# An antibody Fv against a Sphingomonas XRE family regulator

The starting design is a 234-residue antibody Fv that the modelling cannot place on its target with confidence. The target is a DNA-binding XRE family transcriptional regulator from an unclassified Sphingomonas, or possibly one domain of it. Nothing here is measured: every structure and effect is a prediction.

Target sequence: MILIVRGATGNIAVDATAMDVRQRLGQNIRRLRRARGLAQEKFALQFGIDRTYVSGIERGARNPTVTIVQRFADALEVPIAELFAEHE

Starting design: VH: QVQLVESGGGSVQPGRSLRLSCEASGFTFSKYDMHWVRQPPGKGLEWVSSISKKGRYIAYADSVKGRFTISRDNARNSLYLQMNSLRLEDTAFYYCAKSSRITVREILALDYWGQGTLVTVSS VL: QSVLTQPPSASGTPGQRVTISCSGSSSIIGDDGAYWYQQLPGTAPKLLIYRSNKRASGVPDRFSGSRSGTSASLAISGLRSEDEADYYCAAADSSEALGRVFGTGTKVTVL

Numbering is sequential along each chain. Binder residues are marked VH or VL, and unmarked residues are the target's. Each variant is built on and compared with the working design, the best so far.

## VH I102Y

With VH I102Y, the binder is predicted to hold the target more firmly. A defined pose appears, with the CDR-H3 tyrosine lying against Leu32, Arg36 and Val78 and hydrogen bonding to the Leu32 backbone. A ring tipped with a hydroxyl probably suits this partly nonpolar patch better than isoleucine. This becomes the working design.

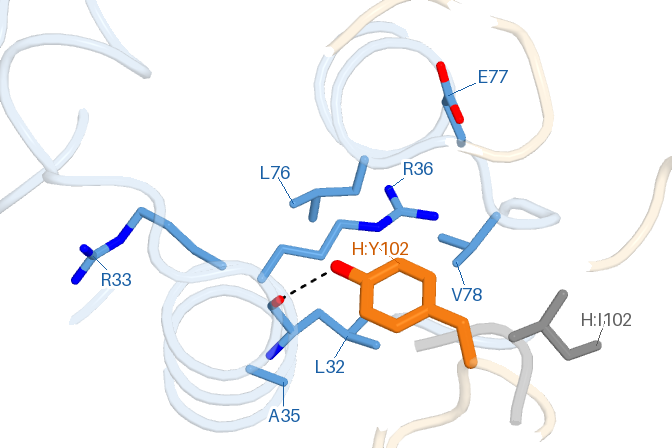
VH I102Y near Leu32, Arg36 and Val78, with the old side chain gray, the new one orange and target residues blue. These views use one predicted model apiece and draw its polar contacts as dashes; only those that persist from model to model count as bonds in the text.

## VH Y102I + VL E96Y

This pair is worth a look, because it impairs predicted binding. VH Tyr102's contacts go, and the pose becomes uncertain again. VL Glu96 only grazes Arg36 and Gly37 beforehand, so the reversion is the likelier cause.

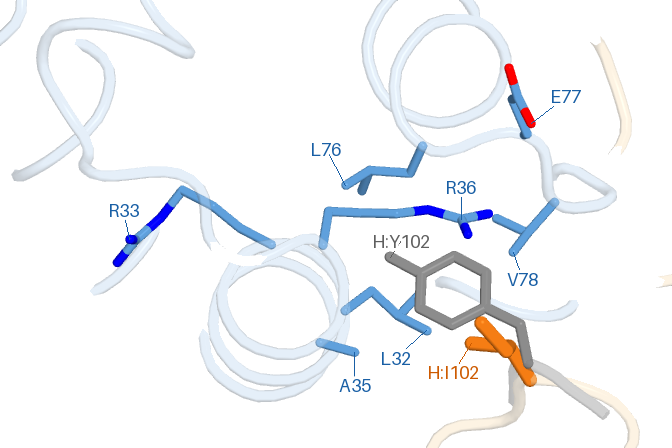
VH Y102I near Leu32, Arg36 and Val78.

## VH R105D + VL E96V + VL L98I

With these replacements, the modelled hold loosens sharply, leaving no reliable pose. In the working design, VH Arg105 bonds to the Glu86 backbone and rests on His87, while VL Leu98 meets Arg36 through packing and a backbone hydrogen bond. VL Glu96 is peripheral. Aspartate near Glu86 may be repelled, but the effects cannot be separated.

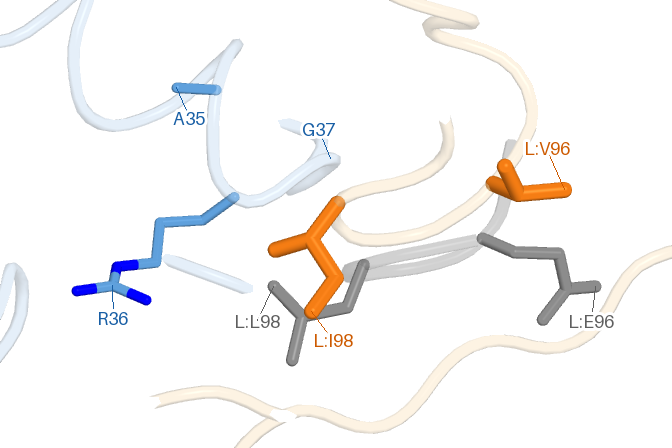
VL L98I and VL E96V near Ala35, Arg36 and Gly37.

## VH K53P + VH R105D

With this pair, the binder is expected to hold the target far less firmly, and its placement is unclear. VH Lys53 in CDR-H2 bonds to Glu77 through both backbone and side chain, whereas proline has neither a backbone NH nor an amine. VH Arg105's link to Glu86 also goes, so either replacement could be responsible.

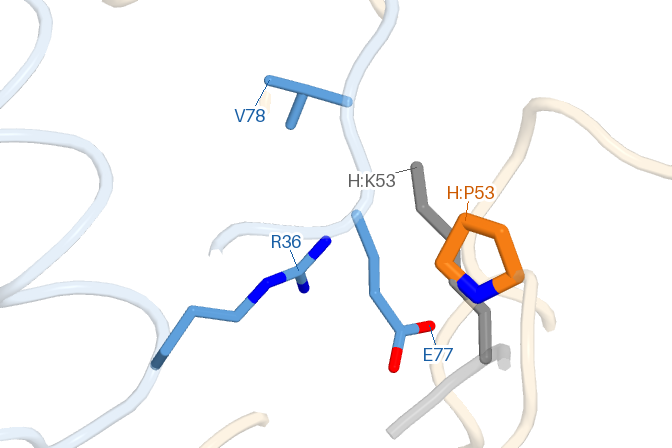
VH K53P near Arg36, Glu77 and Val78.

## VH K53D + VH Y102M + VL A97E

This set greatly impairs predicted binding, and no dependable pose remains. Aspartate brings negative charge to where VH Lys53 grips Glu77, methionine lacks VH Tyr102's hydroxyl, and glutamate replaces VL Ala97 beside nonpolar Leu38. Each is a plausible cost.

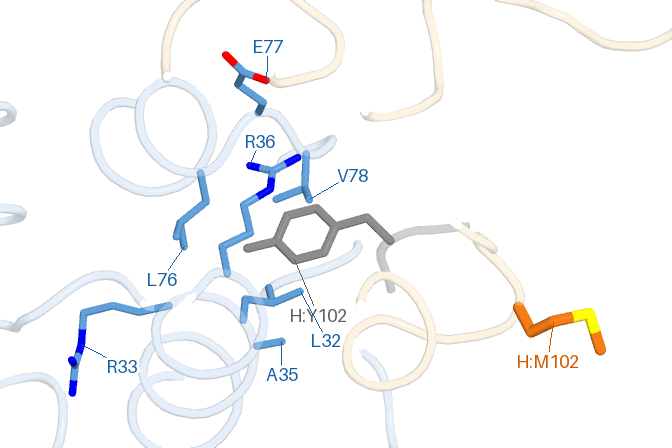
VH Y102M laid onto the earlier pose, near Leu32, Arg36 and Val78.

## VH Y57H + VL D32Y

With this pair, the computed hold tightens. VH His57 keeps tyrosine's contact with Leu38 and bond to the Ala75 backbone, and adds contact with Arg36 and a hydrogen bond to Gln46. In CDR-L1, VL Asp32 only brushes Ala35, but tyrosine covers Arg31, Arg34 and Ala35 and bonds to the Arg31 backbone.

Elsewhere, VL Arg51 is no longer close to the like-charged Arg31, and VH Leu108 leaves Arg36. Either replacement may help, and both enter the working design.

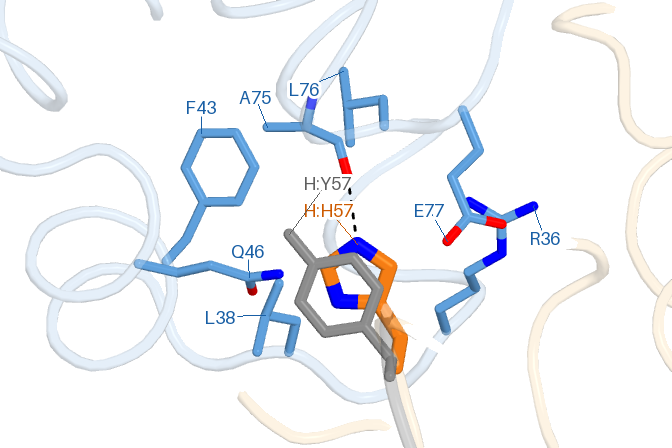
VH Y57H near Arg36, Leu38, Gln46 and Ala75.

## VH I107S

With VH I107S, the binder is predicted to hold the target much less firmly, without a settled pose. VH Ile107 lies against Arg31 and Ala35, one helical turn apart. Small, polar serine probably cannot cover this nonpolar stretch of helix surface.

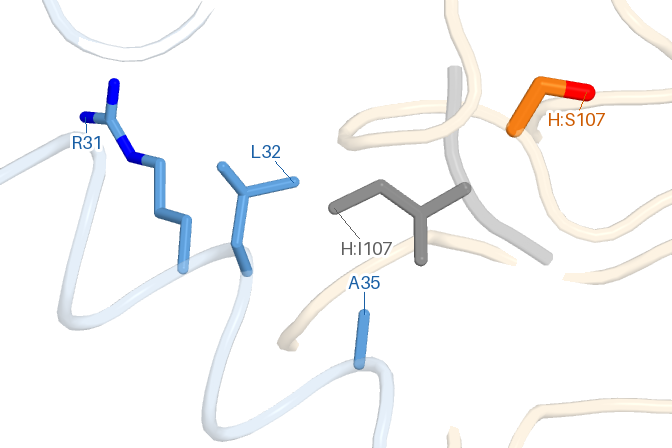
VH I107S near Arg31, Leu32 and Ala35.

## VH G55N + VH T103S + VL Y32L

This set leaves predicted binding about where it is. VH Asn55 skims Glu77, as glycine does, and VH Ser103 meets Glu82 more lightly than threonine. VL Leu32 keeps only tyrosine's contact with Arg34, and VL Arg51 again nears Arg31. The contacts do not explain why these losses cost so little. The working design stays.

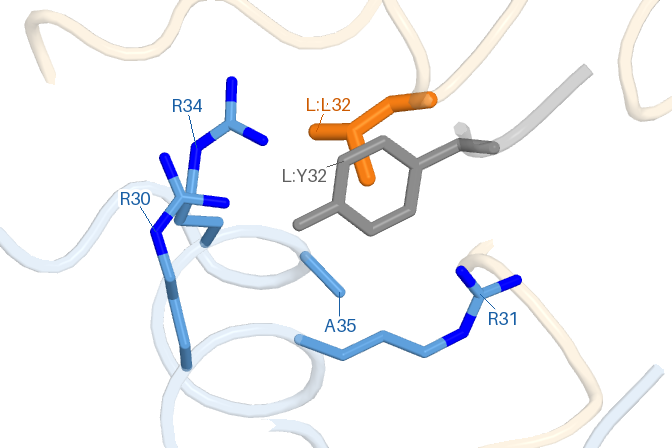
VL Y32L near Arg31, Arg34 and Ala35.

## VH V104Y + VL S94E

With this pair, the modelled hold loosens greatly and the pose becomes unreliable. VH Val104 nestles among Asn28, Leu32, Glu82 and His87, its backbone bonded to Arg31 and Glu82. Tyrosine may be too large there, though replacing VL Ser94, whose backbone bonds to Arg34, could also contribute.

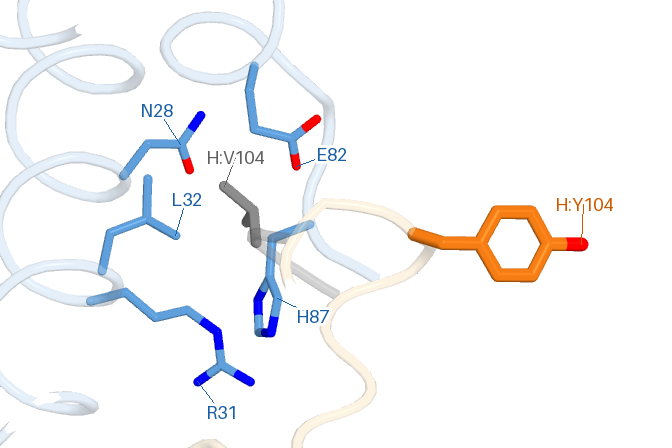
VH V104Y laid onto the earlier pose, near Asn28, Leu32, Glu82 and His87.

## VH V104L

With VH V104L, the binder is expected to hold the target less firmly. Leucine extends the packing to Arg31 and Ala85, but the loop's backbone bond to Arg31 goes, and VL Arg51 approaches that same positive residue. The extra length seems to disturb the fit more than the added contact repays.

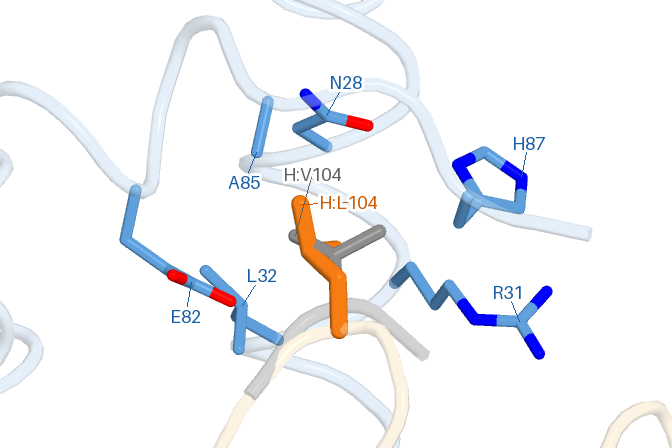
VH V104L near Arg31, Leu32, Glu82 and Ala85.

## VH Y102W + VL Y32D

This pair is worth a look, because it severely impairs predicted binding. The pose shifts, and both tyrosines' bonds to the helix backbone vanish. VH Trp102 merely grazes Glu82, and VL Asp32 does the same at Arg31. VH His57 also leaves Leu38, and VH Thr103 leaves Glu82. Earlier designs are posed normally with VL Asp32, which casts suspicion on the bulky tryptophan.

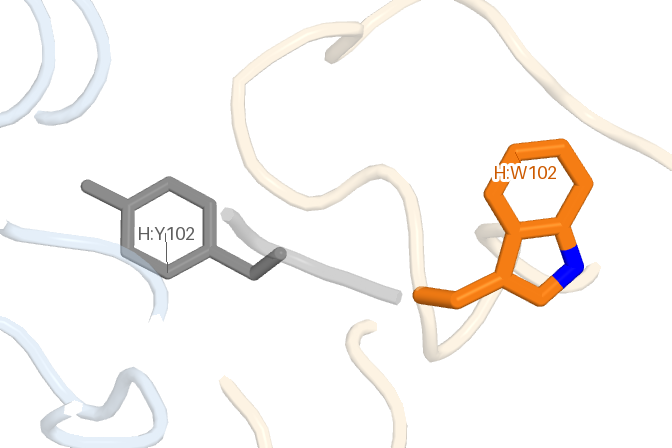
VH Y102W with the old binder laid onto the new pose, and no target residue close enough to draw.

## VH S52N + VH G55N + VH A59T

With these CDR-H2 replacements, the computed hold loosens drastically, and the binder has no clear placement. VH Ser52 touches Arg36 and hydrogen bonds to Glu77, while VH Gly55 and VH Ala59 make only glancing contacts. Since VH G55N is tolerated in an earlier combination, crowding by VH Asn52 is a reasonable but unisolated suspect.

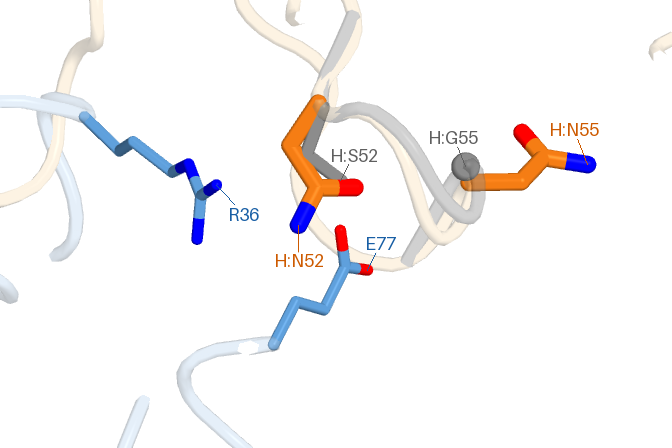
VH S52N and VH G55N laid onto the earlier pose, near Arg36 and Glu77.

## VH R56I + VH L108A + VL S94D

With this set, the binder is predicted to hold the target less firmly. VH Ile56 touches Phe47 and Glu77, but the hydrogen bonds to the Asp74 backbone and Glu77 disappear. VH Ala108 loses leucine's contact with Ala35. VL Asp94 trades a backbone bond to Arg34 for a salt bridge, and VH Tyr102 gains a bond to Arg36, apparently without offsetting the losses.

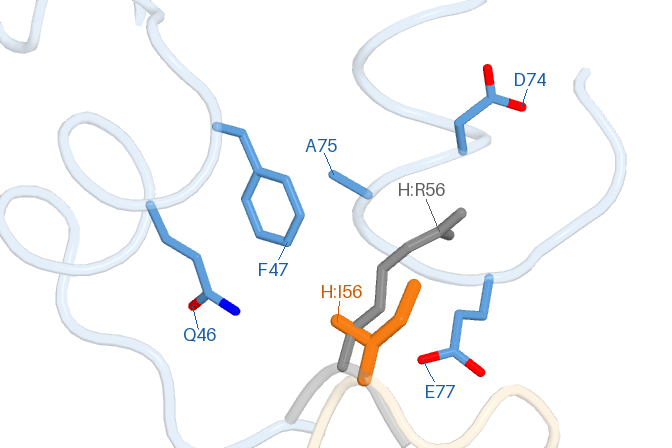
VH R56I near Phe47, Asp74 and Glu77.

## VH S52E

VH S52E greatly impairs predicted binding, leaving the pose undefined. Serine's hydroxyl bonds to Glu77, so glutamate probably forces a longer, negative side chain against another acid. Neighboring Arg36 does not appear to compensate.

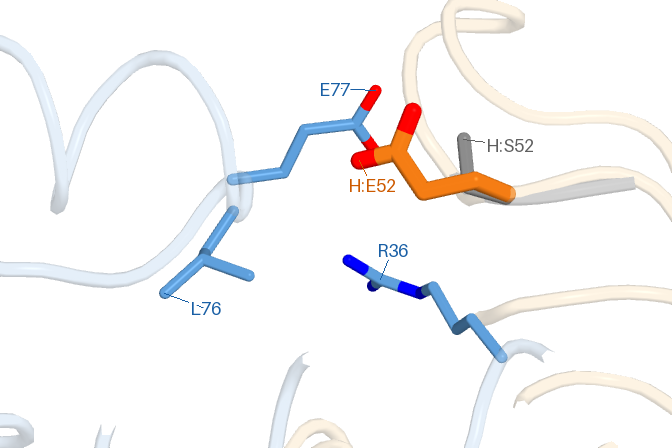
VH S52E laid onto the earlier pose, near Arg36 and Glu77.

## VH R56K + VH I107V + VL A97S

With this set, the modelled hold tightens. VH Lys56 preserves arginine's interactions with Asp74 and Glu77. VH Val107 keeps Ala35 but releases Arg31, and VL Ser97 loses alanine's faint contact with Gly37 and Leu38. These contacts do not explain the gain. All three replacements join the working design.

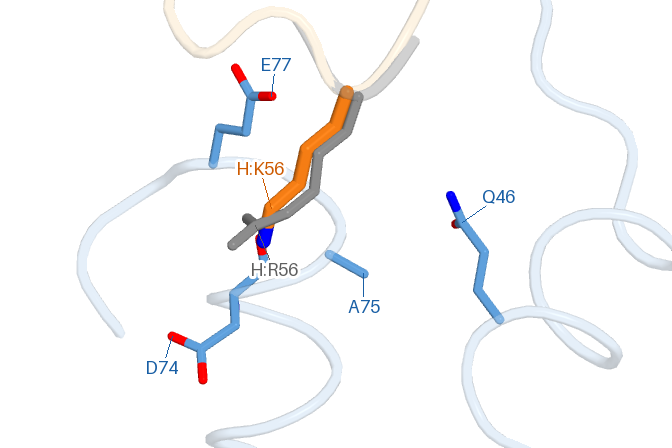
VH R56K near Asp74 and Glu77.

## VH K53P + VH V104S

With this pair, the binder is expected to hold the target less firmly. VH Pro53 still touches Glu77 but loses lysine's hydrogen bonds. VH Ser104 bonds to Arg31 and Glu82 and touches Leu32, yet gives up valine's packing with Asn28, Glu82 and Ala85. VH Tyr102's bond to Leu32 also goes. Both weakened sites may contribute.

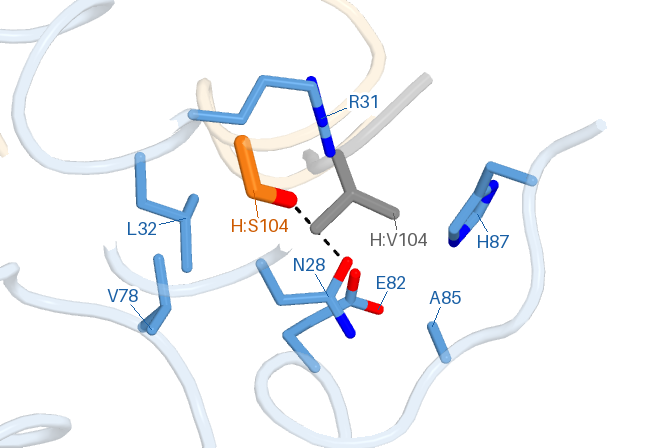
VH V104S near Arg31, Leu32 and Glu82.

## VL I28N + VL E96V

This pair is worth a look, because it improves predicted binding. Neither old residue steadily touches the target. VL Asn28 stays clear too, and VL Val96 only brushes Gly37. VH His57 gains contact with Phe43 while VH Tyr102 leaves Val78, so any benefit seems indirect. Both replacements enter the working design.

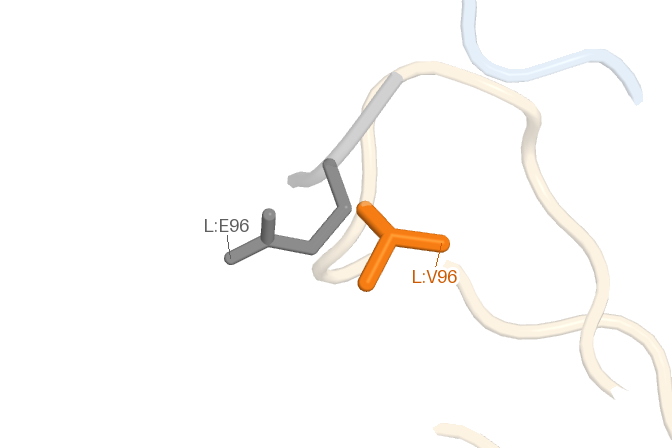
VL E96V, with no target residue close enough to draw.

## VH R101L + VH V107I

With this pair, the computed hold loosens. VH position 101 makes no lasting target contact as either residue, and VH Ile107 touches Ala35 just as valine does. VL Tyr32 loses its bond to the Arg31 backbone, perhaps through a small loop adjustment that cannot be assigned to either replacement.

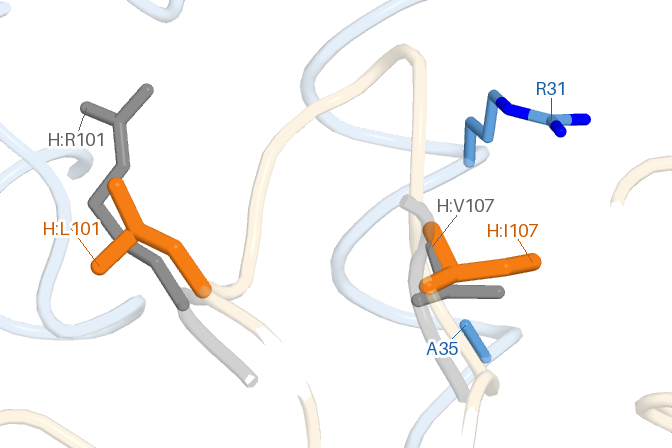
VH V107I and VH R101L, with Arg31 and Ala35.

## The final design

The best design overall carries VH R56K + Y57H + I102Y + I107V and VL I28N + D32Y + E96V + A97S. Its predicted binding is far better than the starting design's, and the modelled interface is moderately confident.

Final design: VH: QVQLVESGGGSVQPGRSLRLSCEASGFTFSKYDMHWVRQPPGKGLEWVSSISKKGKHIAYADSVKGRFTISRDNARNSLYLQMNSLRLEDTAFYYCAKSSRYTVREVLALDYWGQGTLVTVSS VL: QSVLTQPPSASGTPGQRVTISCSGSSSNIGDYGAYWYQQLPGTAPKLLIYRSNKRASGVPDRFSGSRSGTSASLAISGLRSEDEADYYCAAADSSVSLGRVFGTGTKVTVL

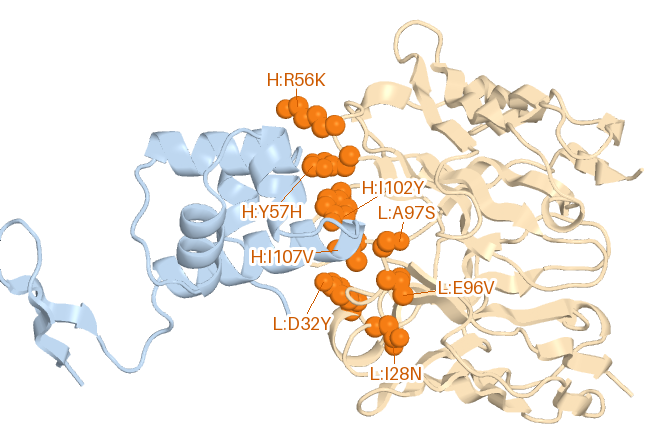
The final complex, with the target pale blue, the binder pale orange and side chains that differ from the start as orange spheres.

## What the predictions favor

Along the helix from Asn28 to Arg36, the predictions favor close packing combined with hydrogen bonds to the target backbone. In CDR-H3, that means tyrosine at VH 102, compact valine at VH 104, and a branched nonpolar residue at VH 107. VL Tyr32 engages the same helix, although leucine is tolerated in one combination. VH Asp33 forms a salt bridge with Arg36, and VH Arg105 reaches Glu86 and His87.

Around Glu77, the favored CDR-H2 has a small hydroxyl at VH 52, an intact backbone NH at VH 53, and long basic side chains at VH 53 and 56. VH His57 lies among Leu38, Phe43 and Phe47 and bonds to the Ala75 backbone.

Single replacements argue against glutamate at VH 52, leucine at VH 104 and serine at VH 107. Combined variants suggest, less firmly, avoiding acids at VH 53 and 105, proline at VH 53, tyrosine or serine at VH 104, and any departure from tyrosine at VH 102. Added contacts seem to help little when they come at the cost of the backbone hydrogen bonds that seat these loops.